A helical surface that mixes hydrophobic side chains with lysines and glutamates poses a chemical problem: a binder must cover the nonpolar groups without stranding the charges away from water. Here that surface belongs to a DUF6673 domain-containing protein from Thomasclavelia ramosa, and its partner is a 72-residue minibinder.

Target sequence: MSLEELKKLYDIDFEDIDFLERYYNAYTKFNNRIKSIKKDGNVIEKLKKTCEYYRKFFDEIFGNGASNKLFGNKNNIRLLEETLMTLIQENERTNERMASRRMKVQPKNRAQRRNQK

Starting binder: DSLDDYDFIPEDEILIGKNRFLSYRVRKKDGGAVTLVQILRVARRLREELGLIVFILPDEKSDKDWYVLIVE

Folding the sequences together gives this model.
Amino acid sequence: MSLEELKKLYDIDFEDIDFLERYYNAYTKFNNRIKSIKKDGNVIEKLKKTCEYYRKFFDEIFGNGASNKLFGNKNNIRLLEETLMTLIQENERTNERMASRRMKVQPKNRAQRRNQK
Amino acid sequence: DSLDDYDFIPEDEILIGKNRFLSYRVRKKDGGAVTLVQILRVARRLREELGLIVFILPDEKSDKDWYVLIVE
Repeated sequence: MSLEELKKLYDIDFEDIDFLERYYNAYTKFNNRIKSIKKDGNVIEKLKKTCEYYRKFFDEIFGNGASNKLFGNKNNIRLLEETLMTLIQENERTNERMASRRMKVQPKNRAQRRNQK
Repeated sequence: DSLDDYDFIPEDEILIGKNRFLSYRVRKKDGGAVTLVQILRVARRLREELGLIVFILPDEKSDKDWYVLIVE
């Protein structure tokens, strides 16, 4: 799902501290849940569990029912992965924009300021 | 990142019905940990560049490596 499609349904703002907190909390939980899936056993059951964890991730960020609104009853793992990647990429773009703005508007370090004369 | 930054180490063959899944351990050549972002990008590249049907799975015993399952 594209960023444009997501923004039609939900507010996505990685400069909003409340949104950022929900995103990182959900991301940390998702990463821990995924890491808990054992390699041994039924592969289809593991893939279904993976889809369950994707859905929890989106519900934790956007609220209960969000994964159903975004994806319906479909467990298309490619769609779930690409939608996660969309959020990861937007967070990365936001971090790059914030870093660029800090370089433009942040005071130079004390050594640079003293040496400018 | 390039697929050349990773080793793909074949481990298991898994049969589910008529489908054959090949399991590869994904390890960074520089010895660092493969992050979730990195393994998702690897899977996307395997799908897009090589036309593979790919799923990711973690390695519960290692915090550095992941697995990819490739459907034949």

Nothing has been measured: all structures and effects on binding are computed. Each step mutates the baseline, meaning the best binder so far.

## Step 1: L36F/P58E/L69F

These mutations fall in helix 1, strand 3 and strand 4. The starting binder has no reliable placement on the target, so the contacts of its residues are unknown. Predicted binding trails that of the baseline. The variant is also unplaced, and no one mutation can be blamed.

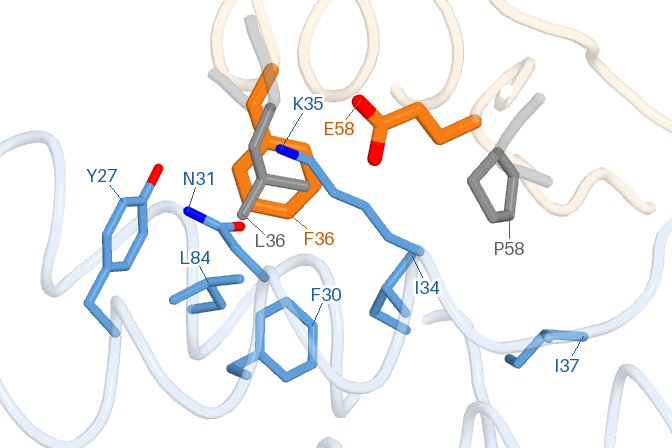
L36F/P58E near target Y27, F30, I34 and K35, with old side chains gray, new ones orange and target residues blue. Here and below, any dashes link polar atoms that lie close in one sampled model; some don't hold up in repeat predictions, and the text doesn't count them.

## Step 2: R44E

R44E reverses a charge on helix 1. What follows is a predicted impairment of binding. Charge repulsion is one possible cause, though there is no dependable pose to support it.

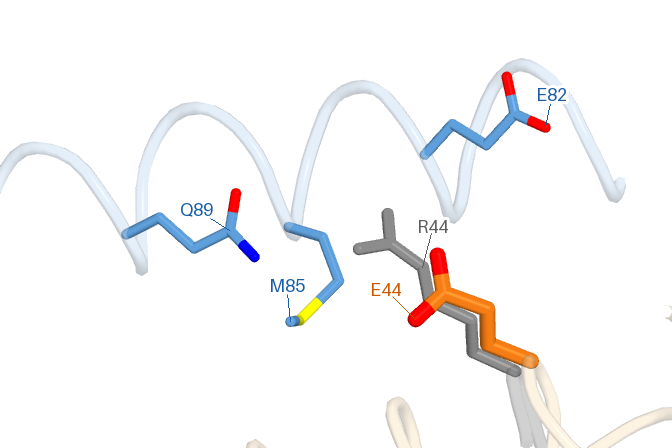
R44E with target E82, M85 and Q89.

## Step 3: D12E/S23D/L40R

Strand 1 receives a longer acid, while strand 2 and helix 1 each gain a charge. Against the baseline, the variant is predicted to bind more weakly. Its contacts are too uncertain to say why.

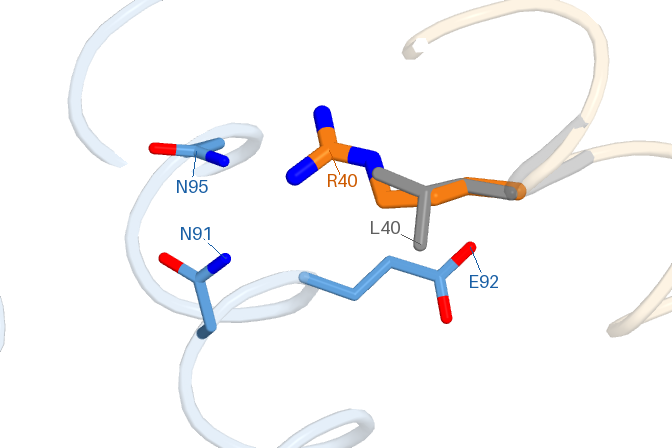
L40R with target N91, E92 and N95, the old binder laid onto the new pose.

## Step 4: R47Y/E60F/D63N

Three charged residues, one in helix 1 and two in a loop, become neutral. As modelled, the binder underperforms the baseline. It finds no settled position, leaving the cause open.

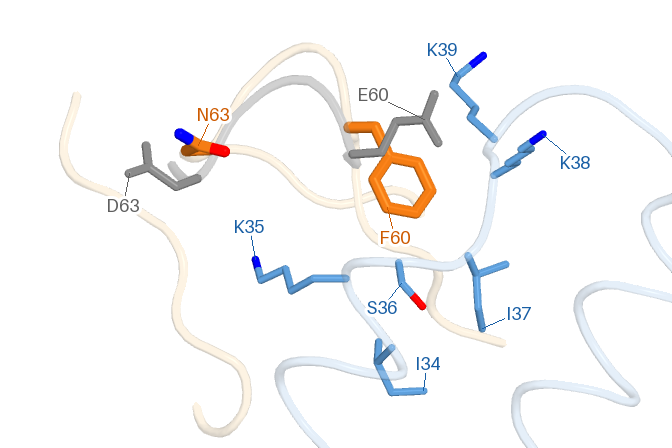
E60F/D63N beside target I34 through K39.

## Step 5: L40M/Y67D/L69I

Two conservative replacements, in helix 1 and strand 4, accompany a new acid on that strand. One would expect this variant to bind about as tightly as the baseline, which is retained. The mutations may be individually neutral or may cancel.

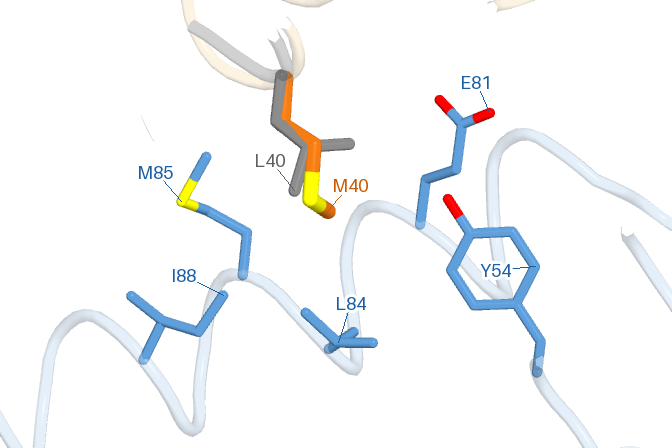
L40M with target Y54, L84, M85 and I88.

## Step 6: L40W/R47N/L69Y

Two leucines become large aromatics, and a helix 1 arginine becomes a short amide. Predicted affinity comes out behind the baseline. Crowding is plausible, but no trustworthy contacts confirm it.

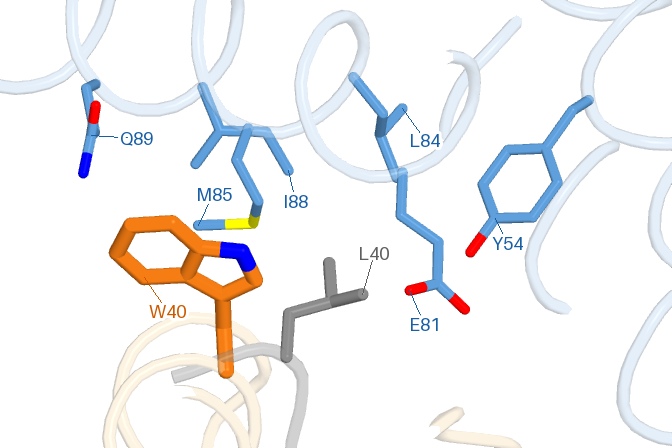
L40W with target Y54, L84, M85 and Q89.

## Step 7: W66M

A flexible thioether replaces the indole ring on strand 4. Computed binding falls short of the baseline's. Although the pose is unresolved, this single mutation suggests that the broad ring helps either the fold or the interface.

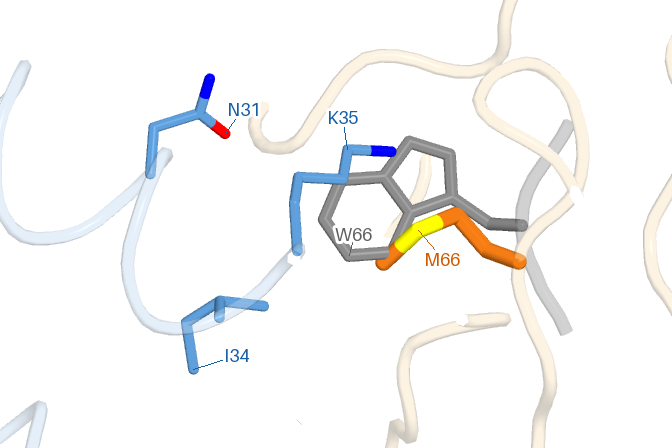
W66M with target N31, I34 and K35.

## Step 8: F21W/L36A/R44Q

Strand 2 gains a larger ring, while helix 1 loses a leucine and a charge. The predicted consequence is weaker binding. Without a clear pose, the three effects cannot be interpreted.

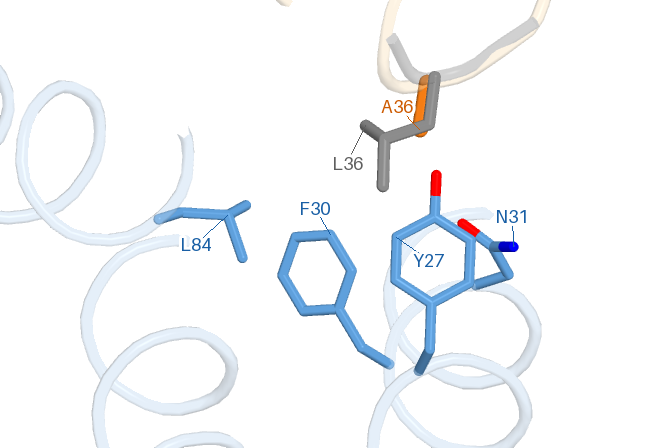
L36A with target Y27, F30, N31 and L84.

## Step 9: R44T

A small, neutral threonine replaces this helix 1 arginine. Variant and baseline are predicted to bind about equally, and the mutation is not kept. Taken with step 2, this suggests that the positive charge is dispensable but a negative one is unwelcome.

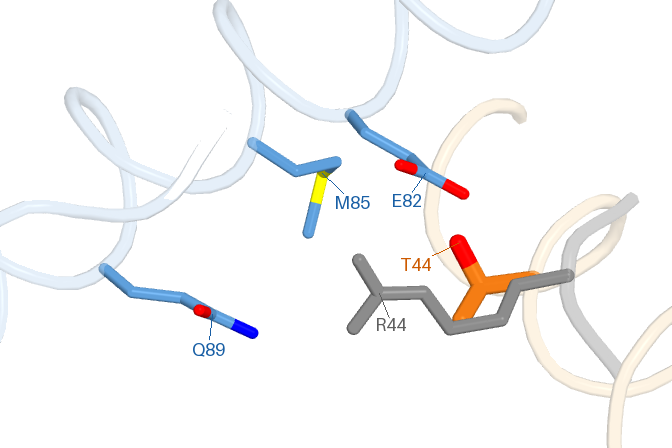
R44T with target E82, M85 and Q89.

## Step 10: L40V

This helix 1 side chain stays hydrophobic but shortens. The modelled binder performs worse than the baseline. Its contacts are unknown, but reduced reach or valine's lower helix propensity could be responsible.

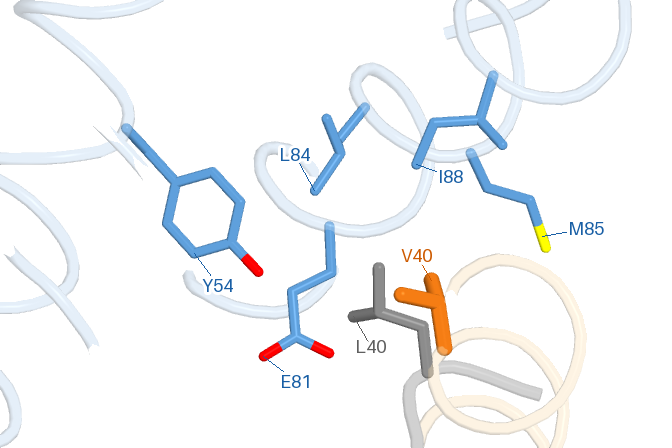
L40V with target Y54, L84, M85 and I88.

## Step 11: E60N

A loop glutamate becomes a shorter, neutral amide. The variant is expected to bind about as tightly as the baseline. It does adopt a defined pose, with N60 resting against target I37 and K38 and hydrogen bonding to the I37 backbone. A plausible hydrogen bond evidently need not bring a net gain, and the starting binder remains the baseline.

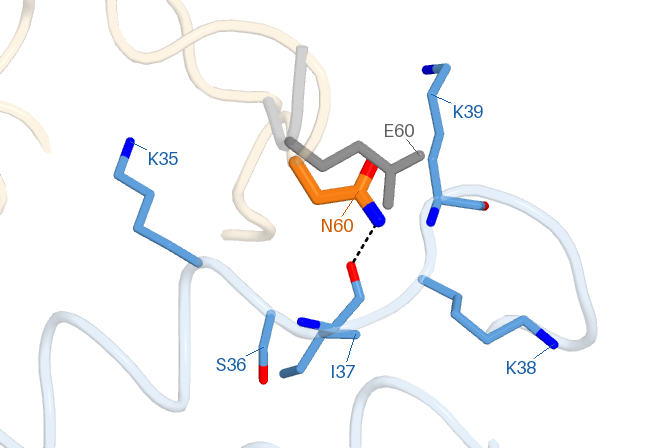
E60N beside target K35 through K39.

## Step 12: I14E/I53D/Y67D

Acids replace three largely nonpolar residues, of unknown contacts, in strand 1, a loop and strand 4. Predicted affinity comes out ahead, and all three enter the baseline.

In the resulting pose, E14 lies against target V43, while D53 and D67 make no lasting target contact. Removing nonpolar surface may discourage competing orientations, but no mutation can be credited separately.

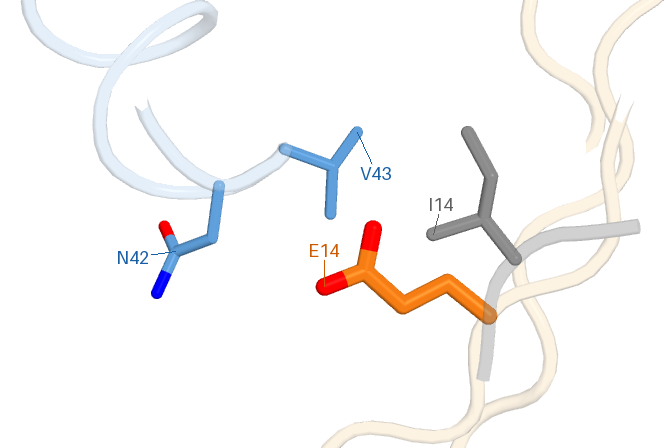
I14E with target N42 and V43.

## Step 13: E14Y/F55L/L57F

In the baseline, binder E14 touches target V43. On strand 3, F55 meets target L47 and I77, and L57 meets target K46. Predicted binding by the variant trails far behind, and the defined pose is lost. Shrinking one strand 3 side chain while enlarging its neighbour may spoil the fit, although E14Y could also contribute.

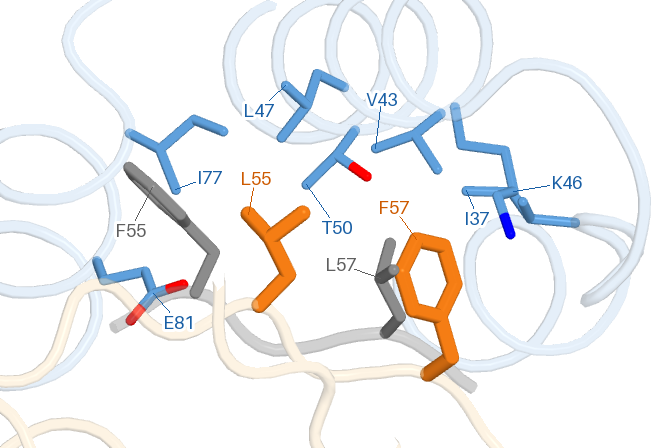
F55L/L57F with target V43, K46, L47 and I77.

## Step 14: I16V/F21D/R44Y

Binder I16 on strand 1 contacts target V43 and I44, F21 on strand 2 also meets V43, and binder R44 only grazes target M85 and Q89. The mutations impair predicted binding, and the variant cannot be placed reliably. A likely cause is the exchange of a ring for a carboxylate beside a hydrophobic patch, though F21D is not tested alone.

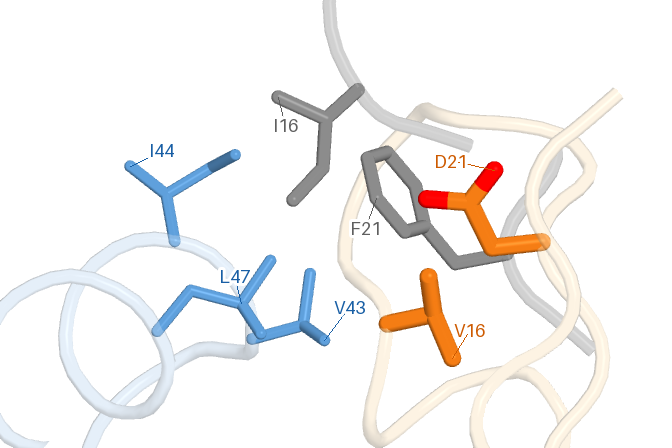
I16V/F21D with target V43, I44 and L47, the variant laid onto the earlier design's pose.

## Step 15: L69I

Binder L69 on strand 4 sits against target V43 and L47. With isoleucine there, the binder is predicted to outperform the baseline by a wide margin, and it becomes the new baseline.

I69 itself touches only V43, but contacts appear elsewhere. Binder E14 hydrogen bonds to the backbone of target V43, I16 reaches target N42, and L57 reaches target L47. Isoleucine's β-branched shape suits strands and may let the sheet seat more closely. The same mutation was part of the neutral set in step 5, so its benefit probably depends on the surrounding sequence.

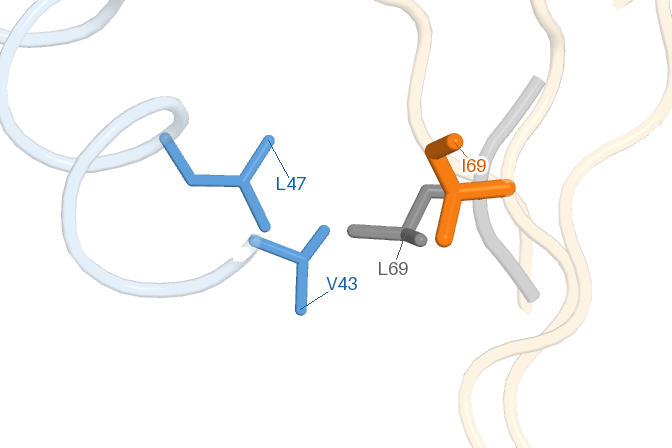
L69I with target V43 and L47.

## Step 16: R44Y/R47A/P58H

On helix 1, binder R44 brushes target M85 and Q89, while R47 forms a salt bridge with target E81 but lies near the like charge of target R78. On strand 3, P58 contacts target I34, K35 and I37. The modelled variant outperforms the baseline, and all three mutations are kept.

Y44 now lies against target E82 and M85, A47 scarcely reaches target R78 and E81, and H58 touches target K35. The binder also shifts. Its E11 gains a salt bridge with target K39 and its L36 meets target N31, although its R25 comes near the positive charge of K39. The E14 hydrogen bond is lost, as are the contacts of E14 and I16 with target N42.

Added aromatic packing and relief of repulsion may outweigh these costs. Their shares cannot be separated, and R44Y also appeared in the unfavorable set of step 14.

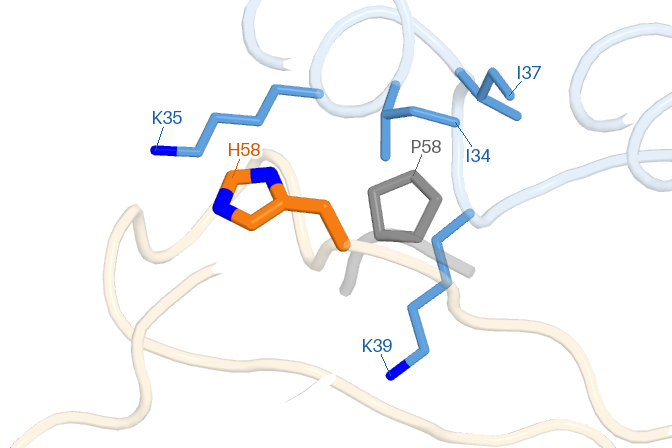
P58H with target I34, K35, I37 and K39.

## What the target asks of a binder

The best design is that of step 16, carrying I14E/R44Y/R47A/I53D/P58H/Y67D/L69I. It is predicted to bind far better than the start, with a confidently modelled interface.

Final binder: DSLDDYDFIPEDEELIGKNRFLSYRVRKKDGGAVTLVQILRVAYRLAEELGLDVFILHDEKSDKDWDVIIVE

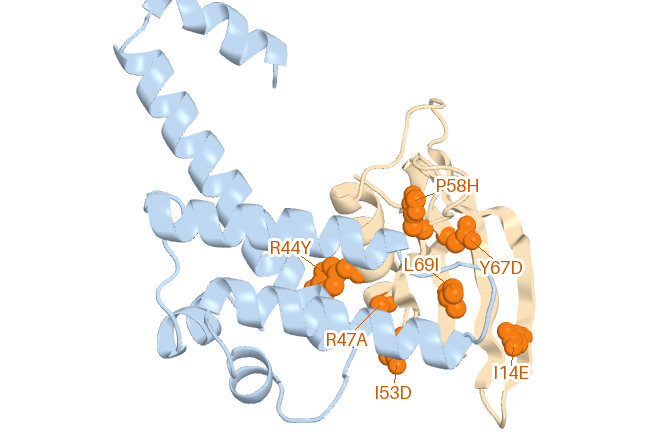
The final complex, with the target pale blue, the binder pale orange and side chains that differ from the start as orange spheres.

The predictions favor a closely fitted hydrophobic sheet. Binder I16, F21, F55, L57 and I69 together cover target V43, I44, K46, L47 and I77, with the clearest evidence supporting isoleucine at position 69. They also favor a broad ring at binder W66, over target I34 and K35.

Helix 1 supplies a second nonpolar surface: binder L36, V37 and L40 cover target Y27, F30 and L84, and binder Y44 meets target M85. Position 40 appears to need a long aliphatic side chain. Complementary charges complete the interface, pairing binder E11 and D67 with target K39, D63 with target K35, and R41 with target E92, although none of these pairs is tested alone.

In the starting sequence, the predictions disfavor glutamate at binder position 44, valine at 40 and methionine at 66. Less certainly, since the evidence comes from combined mutations, they argue against an acid at 21, aromatics at 69, and exchanging the side chains at 55 and 57.